Target, a Knr4/Smi1-like domain-containing protein from Roseateles: MTWRITFPYLNDFPVITPEDIQAFEARNGLKLPQEYAAFLLEHRGAPPRLQNEQGEYRGALFPIDWGGKEAQSYGPEALLSLTFSLFEGKESTSPYRGGANLDDCMTWNEDLHPPGLLPIGTDPGNSLFLIGLEGELTGKIFFLSTWAIPSPMSFEHIGLVAPTFNQFLRSARPDDAS

Starting minibinder, 71 residues: MSKAEKEFEKLDEKFARQKEKMIKRFEFLAEFVEEDKIPESEYERQMRYAEEKIEQYLEEVEKYLEEREKE

Computed backbone of the complex, before any changes:
Amino acid sequence: MTWRITFPYLNDFPVITPEDIQAFEARNGLKLPQEYAAFLLEHRGAPPRLQNEQGEYRGALFPIDWGGKEAQSYGPEALLSLTFSLFEGKESTSPYRGGANLDDCMTWNEDLHPPGLLPIGTDPGNSLFLIGLEGELTGKIFFLSTWAIPSPMSFEHIGLVAPTFNQFLRSARPDDAS
Amino acid sequence: MSKAEKEFEKLDEKFARQKEKMIKRFEFLAEFVEEDKIPESEYERQMRYAEEKIEQYLEEVEKYLEEREKE
């Protein structure tokens, strides 16, 4: 049985232009990694899911490499709830605007992760998928349990999901817990 | 107040804050179920997942506080 990435909620997410990305980068003083920017342009930040040839639909689980330090705290994989998008300055009645606006999610989570990372999505419990913005972190996809003890302003509670955004998408496994 | 009790207070404040954010997320997802944009089964799966993670957290808090009391 073969499962492929699909974006079933695409039409509820805003069309994103290169100008939208440039404006986001300017107002926040950052540079988005190339593969993530391409995802925003092509898939509007819509959350990936999995579908097989029979049209069966599953949530996407992503494996986490904790390096042996946090496996008992969260577990070896995370279920994706939402990925974030660029709603700022757009006319939208989408219900995703209130929970998946990237500018808002940066502010809401700024005290929960170390610098040099950008929140790009969540699991159902508000734990974070993050992308590296600087130096050796650039383009890598991380996961952070926002419930960790103690609160994680360091990399002790941050797992590696993938070395690039496209490898992150390809790492998805079907969530068969039904 | 003991050291363990002060640490529990900080954990409790973090928990309340994260719970509020989680409730807001599920309010958004419930709207999508009502609009037929997300299957009810996906919403229910995400709720169960979140509940399981909260249960894991509460177990860890209990162990953490027990270890602190032995010190």

The binder lays two helices across a site centered on the target's Pro124 and Trp147, while its connecting loop meets target Tyr9 and Asp12. All structures and binding changes here are computed predictions, with nothing measured in a lab. Each variant mutates the working design, meaning the best binder so far, and is compared with it.

## Position 17

Is lysine in place of Arg17 worth synthesizing for tighter binding?

Probably not; predicted binding looks unchanged. This first-helix position loses its salt bridge to target Asp111, which suggests that the pairing contributes little. The starting design stays.

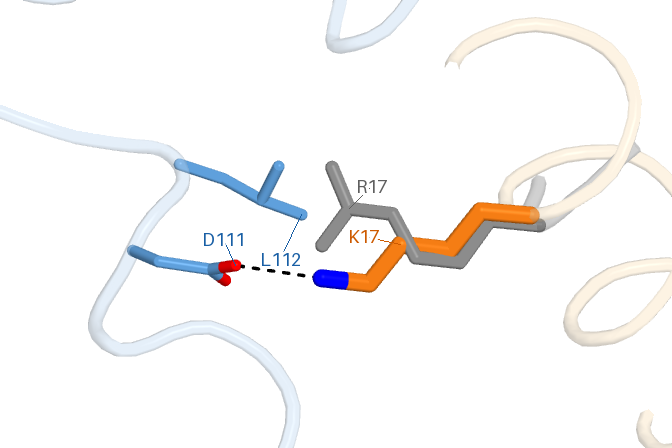
Lysine (orange) in place of Arg17 (gray), with target Asp111 and Leu112 (blue). The close-ups each come from a single predicted structure, whose polar contacts are dashed; some don't hold up in repeat predictions, and the text doesn't count them.

## Position 21

Before I order isoleucine in place of Lys21, does it hurt binding?

No, it is predicted to help. Lysine hydrogen-bonds to the target's Trp108 backbone and, through its own backbone, to target Asn126. Isoleucine rests against both residues, so a nonpolar side chain seems to suit this spot on the first helix. This becomes the working design.

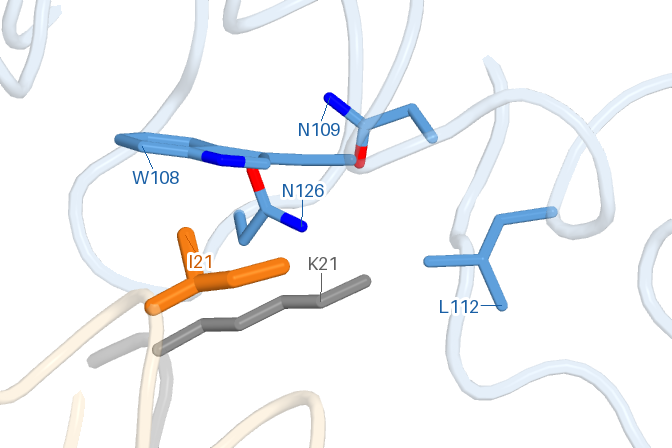
Isoleucine in place of Lys21, with target Trp108 and Asn126.

## Glycine at 21

Would glycine in place of Ile21 tighten or loosen the grip?

Loosen it, according to the prediction. Without a side chain, the position loses target Trp108 and only grazes Asn126. Lost packing is the likely cause, though glycine also tends to destabilize helices. Ile21 stays.

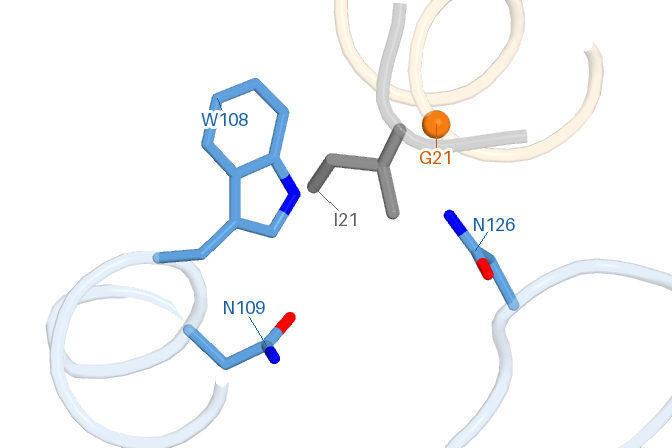
Glycine in place of Ile21, with target Trp108 and Asn126.

## Position 27

Is a variant with alanine in place of Glu27 worth making?

Probably not; computed binding is about the same. Neither side chain makes lasting contact with the target from this first-helix position, and Glu27 remains.

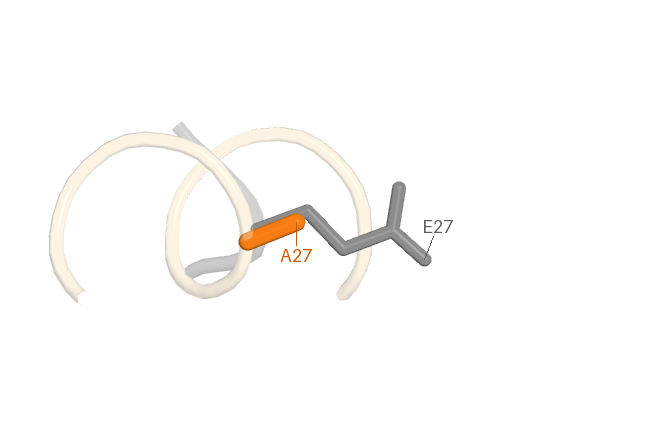
Alanine in place of Glu27, with no target residue close enough to draw.

## Positions 37, 50 and 53

Does binding suffer with histidine in place of Lys37, lysine in place of Ala50 and arginine in place of Lys53?

Yes, it is predicted to weaken. In the loop, His37 trades a salt bridge to target Asp12 for a hydrogen bond and adds contact with target Pro95. On the second helix, Lys50 puts a long, charged side chain against target Pro124, where alanine sat, while Arg53 preserves the contacts with target Tyr74. The lost bridge or the added bulk could be responsible, but neither is tested alone. None is kept.

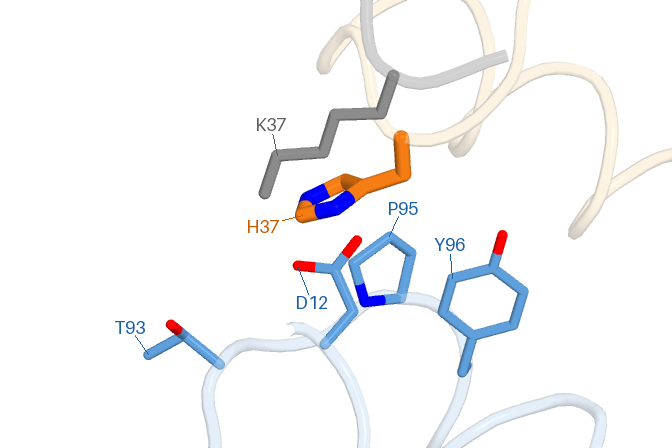
Histidine in place of Lys37, with target Asp12 and Pro95.

## Positions 17, 25 and 28

Would lysine in place of Arg17, histidine in place of Arg25 and valine in place of Phe28 tighten or loosen the grip?

Tighten it, the prediction says. All three lie on the first helix. Lys17 exchanges the salt bridge to target Asp111 for a hydrogen bond to the target's Trp108 backbone. His25 retains arginine's packing against target Phe84 and Thr122 and its hydrogen bonds to Asn126 and the Gly99 backbone, loses the bond to Thr122, and adds Leu82. Phe28 lay over target Gly98 and Gly99, whereas Val28 meets Leu82, Tyr96 and Gly99.

The smaller side chains may settle more closely onto this largely nonpolar patch, though no single mutation can take the credit. All three enter the working design.

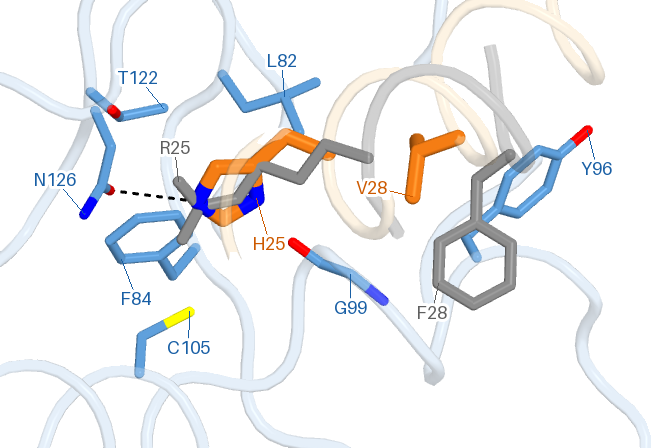
Histidine in place of Arg25 and valine in place of Phe28, with target Leu82, Phe84, Tyr96 and Asn126.

## Position 19

Does valine in place of Lys19 merit synthesis if I want tighter binding?

Probably not; modelled binding holds level. Neither residue engages the target steadily from this part of the first helix, and Lys19 stays.

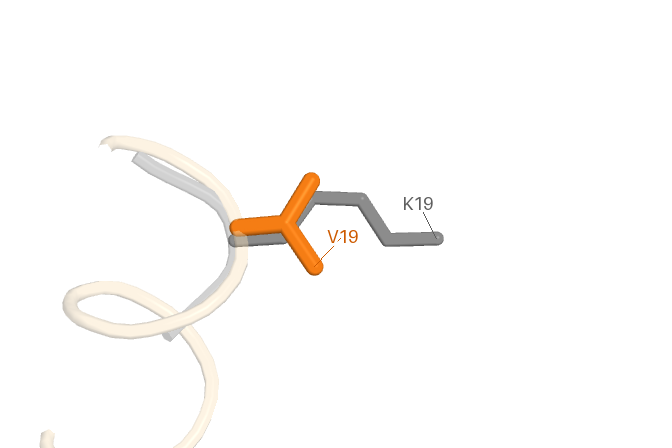
Valine in place of Lys19, with no target residue nearby.

## Positions 11, 24 and 49

Before I order arginine in place of Leu11, asparagine in place of Lys24 and arginine in place of Tyr49, do they hurt binding?

Yes, predicted binding suffers badly. On the first helix, Arg11 gains contacts with target Ala148 and Ile149, but Asn24 loses target Trp108. On the second, Arg49 still touches target Leu79 and Pro124 and forms a salt bridge with Asp175, yet gives up tyrosine's hydrogen bonds and its packing against target Tyr74 and Asp123. The binder also shifts on the target. Losing the aromatic ring is a plausible cause, though it is not isolated. The variant is dropped.

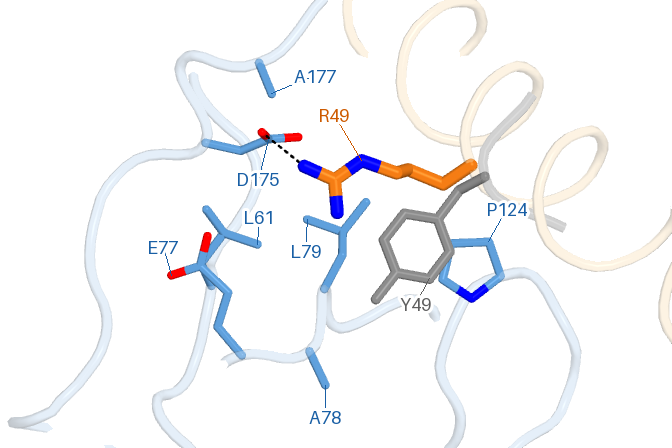
Arginine in place of Tyr49, with target Leu79, Pro124 and Asp175.

## Positions 22, 35 and 45

Would isoleucine in place of Met22, asparagine in place of Glu35 and lysine in place of Arg45 strengthen or weaken the hold?

Likely neither, by the prediction. Ile22 covers target Gly125 and Trp147 as methionine does, and Lys45 keeps the salt bridge to target Asp175 while losing Ala177 and Ser178. Asn35 adds a hydrogen bond to target Tyr96, but the set brings no clear gain and is not kept.

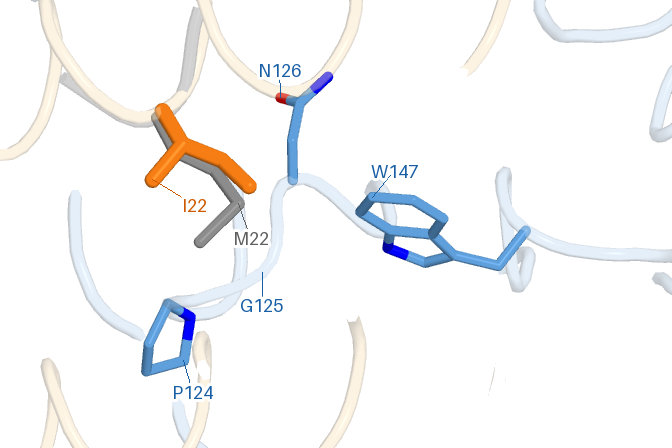
Isoleucine in place of Met22, with target Gly125 and Trp147.

## Positions 22, 37 and 45

Is it worth making isoleucine in place of Met22, serine in place of Lys37 and lysine in place of Arg45 together?

Probably not; expected binding hardly moves. Ile22 and Lys45 again preserve the contacts with target Trp147 and Asp175. Ser37 leaves target Tyr9 and Asp12 for Pro8 and Arg49, hinting that the loop's salt bridge is replaceable. The working design stands.

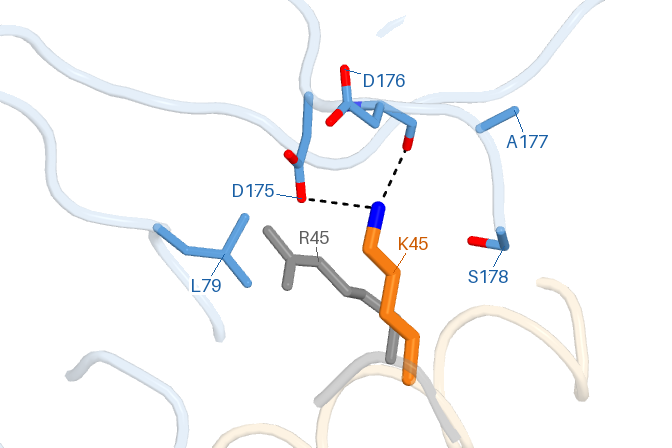
Lysine in place of Arg45, with target Asp175 and Asp176.

## Positions 31, 39 and 56

Is there any harm in ordering leucine in place of Glu31, histidine in place of Pro39 and alanine in place of Gln56?

No, the predicted effect is essentially neutral. Leu31 lies against target Pro95 and Tyr96 just as glutamate does. Loop position 39 has no stable contact either way, and Ala56 loses only a glancing touch on target Ser73. None is carried forward.

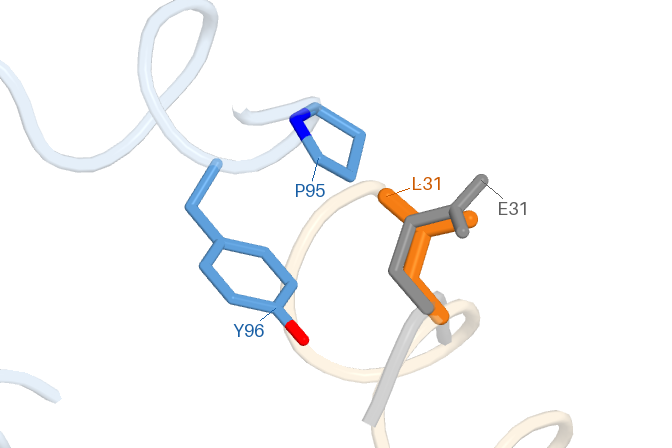
Leucine in place of Glu31, with target Pro95 and Tyr96.

## Position 35

Would asparagine in place of Glu35, by itself, tighten or loosen the grip?

Probably neither, as modelled. At the end of the first helix, glutamate skims target Tyr96, and asparagine only skims Pro95 and Tyr96. Glu35 stays.

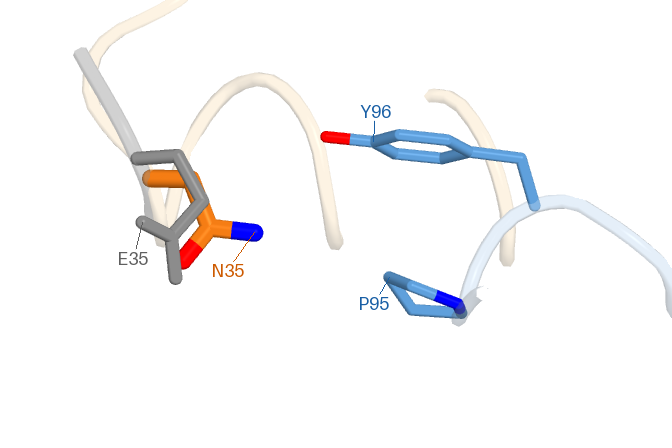
Asparagine in place of Glu35, with target Pro95 and Tyr96.

## Position 27 again

Is alanine in place of Glu27 worth synthesizing in the current working design?

Probably not; predicted binding again looks unchanged. Even with binder His25 and Val28 nearby, neither side chain holds on to the target, and the mutation is left out.

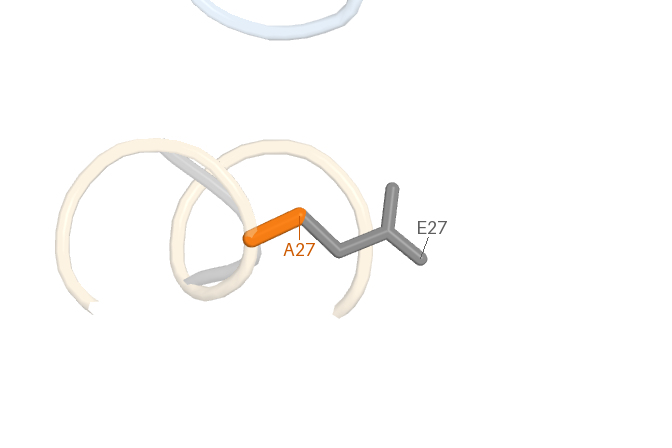
Alanine in place of Glu27, with no target residue in drawing range.

## Positions 21, 37 and 38

Before I order methionine in place of Ile21, arginine in place of Lys37 and threonine in place of Ile38, will binding suffer?

Yes, it is expected to. Met21 keeps target Trp108 but loses Asn126, and nearby binder His25 loses target Leu82 and Phe84. In the loop, Arg37 retains the salt bridge to target Asp12, but both positions stop packing against target Tyr9, to which Thr38 hydrogen-bonds instead. Poorer packing in either region could explain the decline. None is kept.

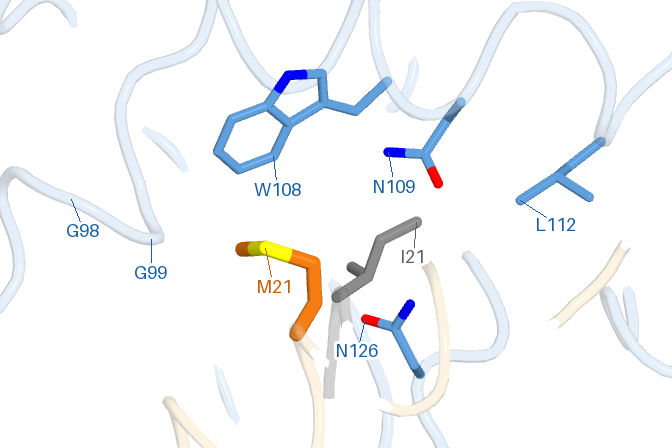
Methionine in place of Ile21, with target Trp108 and Asn126.

## Position 45

Would leucine in place of Arg45 tighten or loosen the grip?

Loosen it, in the prediction. From the second helix, leucine touches target Leu79 and Asp175 but cannot form arginine's salt bridge, and it loses target Ala177 and Ser178. Since the lysine variants keep that bridge and hold level, positive charge appears to matter here. Arg45 stays.

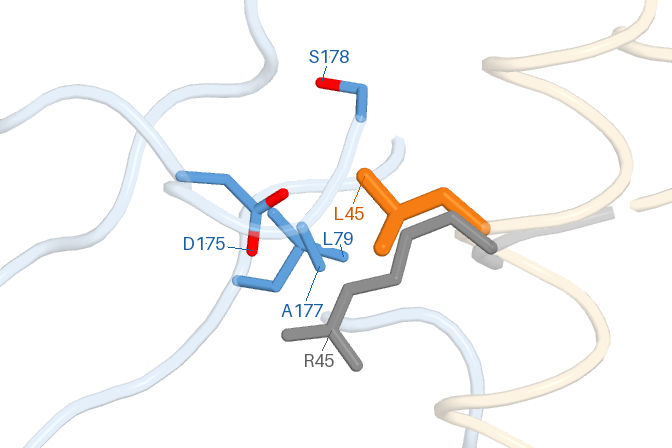
Leucine in place of Arg45, with target Leu79 and Asp175.

## Position 22

Is phenylalanine in place of Met22 worth making for tighter binding?

No, it is predicted to bind far worse. Methionine fits against target Gly125 and Trp147, whereas phenylalanine merely brushes Pro124. Binder Ile21 also loses target Trp108, and binder His25 loses target Phe84. The rigid ring probably fits poorly where methionine or isoleucine can sit, disturbing its neighbors on the first helix. Met22 stays.

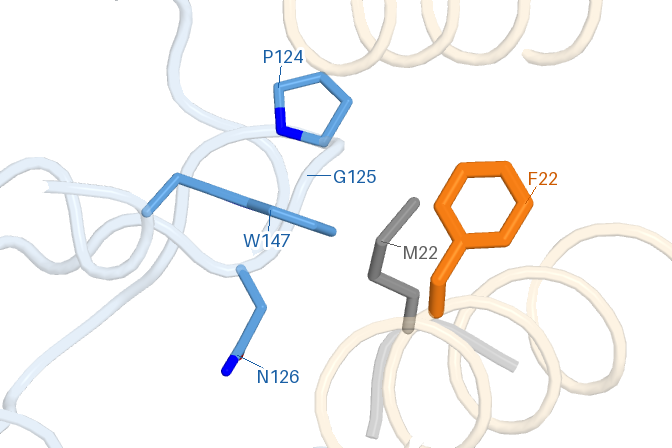
Phenylalanine in place of Met22, with target Pro124, Gly125 and Trp147.

## What the target wants

The best design overall: MSKAEKEFEKLDEKFAKQKEIMIKHFEVLAEFVEEDKIPESEYERQMRYAEEKIEQYLEEVEKYLEEREKE

It carries Lys17, Ile21, His25 and Val28, has a confidently modelled interface, and is predicted to bind far better than the start.

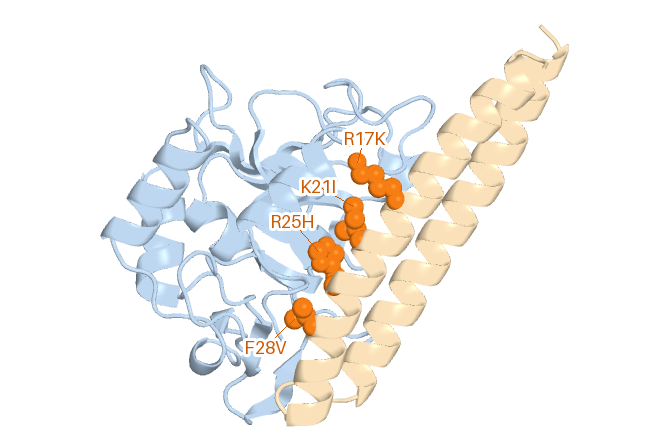
The final complex, with the target pale blue, the binder pale orange and the mutated side chains as orange spheres.

On the binder's first helix, the predictions favor isoleucine at 21 against target Trp108 and a nonaromatic, hydrophobic residue at 22 against target Trp147. They also favor His25 and Val28 beside target Leu82, introduced together with Lys17. On the second helix, they favor a positive charge at 45 for target Asp175 and, less certainly, tyrosine at 49 and a small residue at 50 over target Pro124.

They argue against glycine at binder position 21, phenylalanine at 22 and leucine at 45. The mutations tried at positions with little target contact, such as 19, 27 and 35, leave predicted binding about where it was.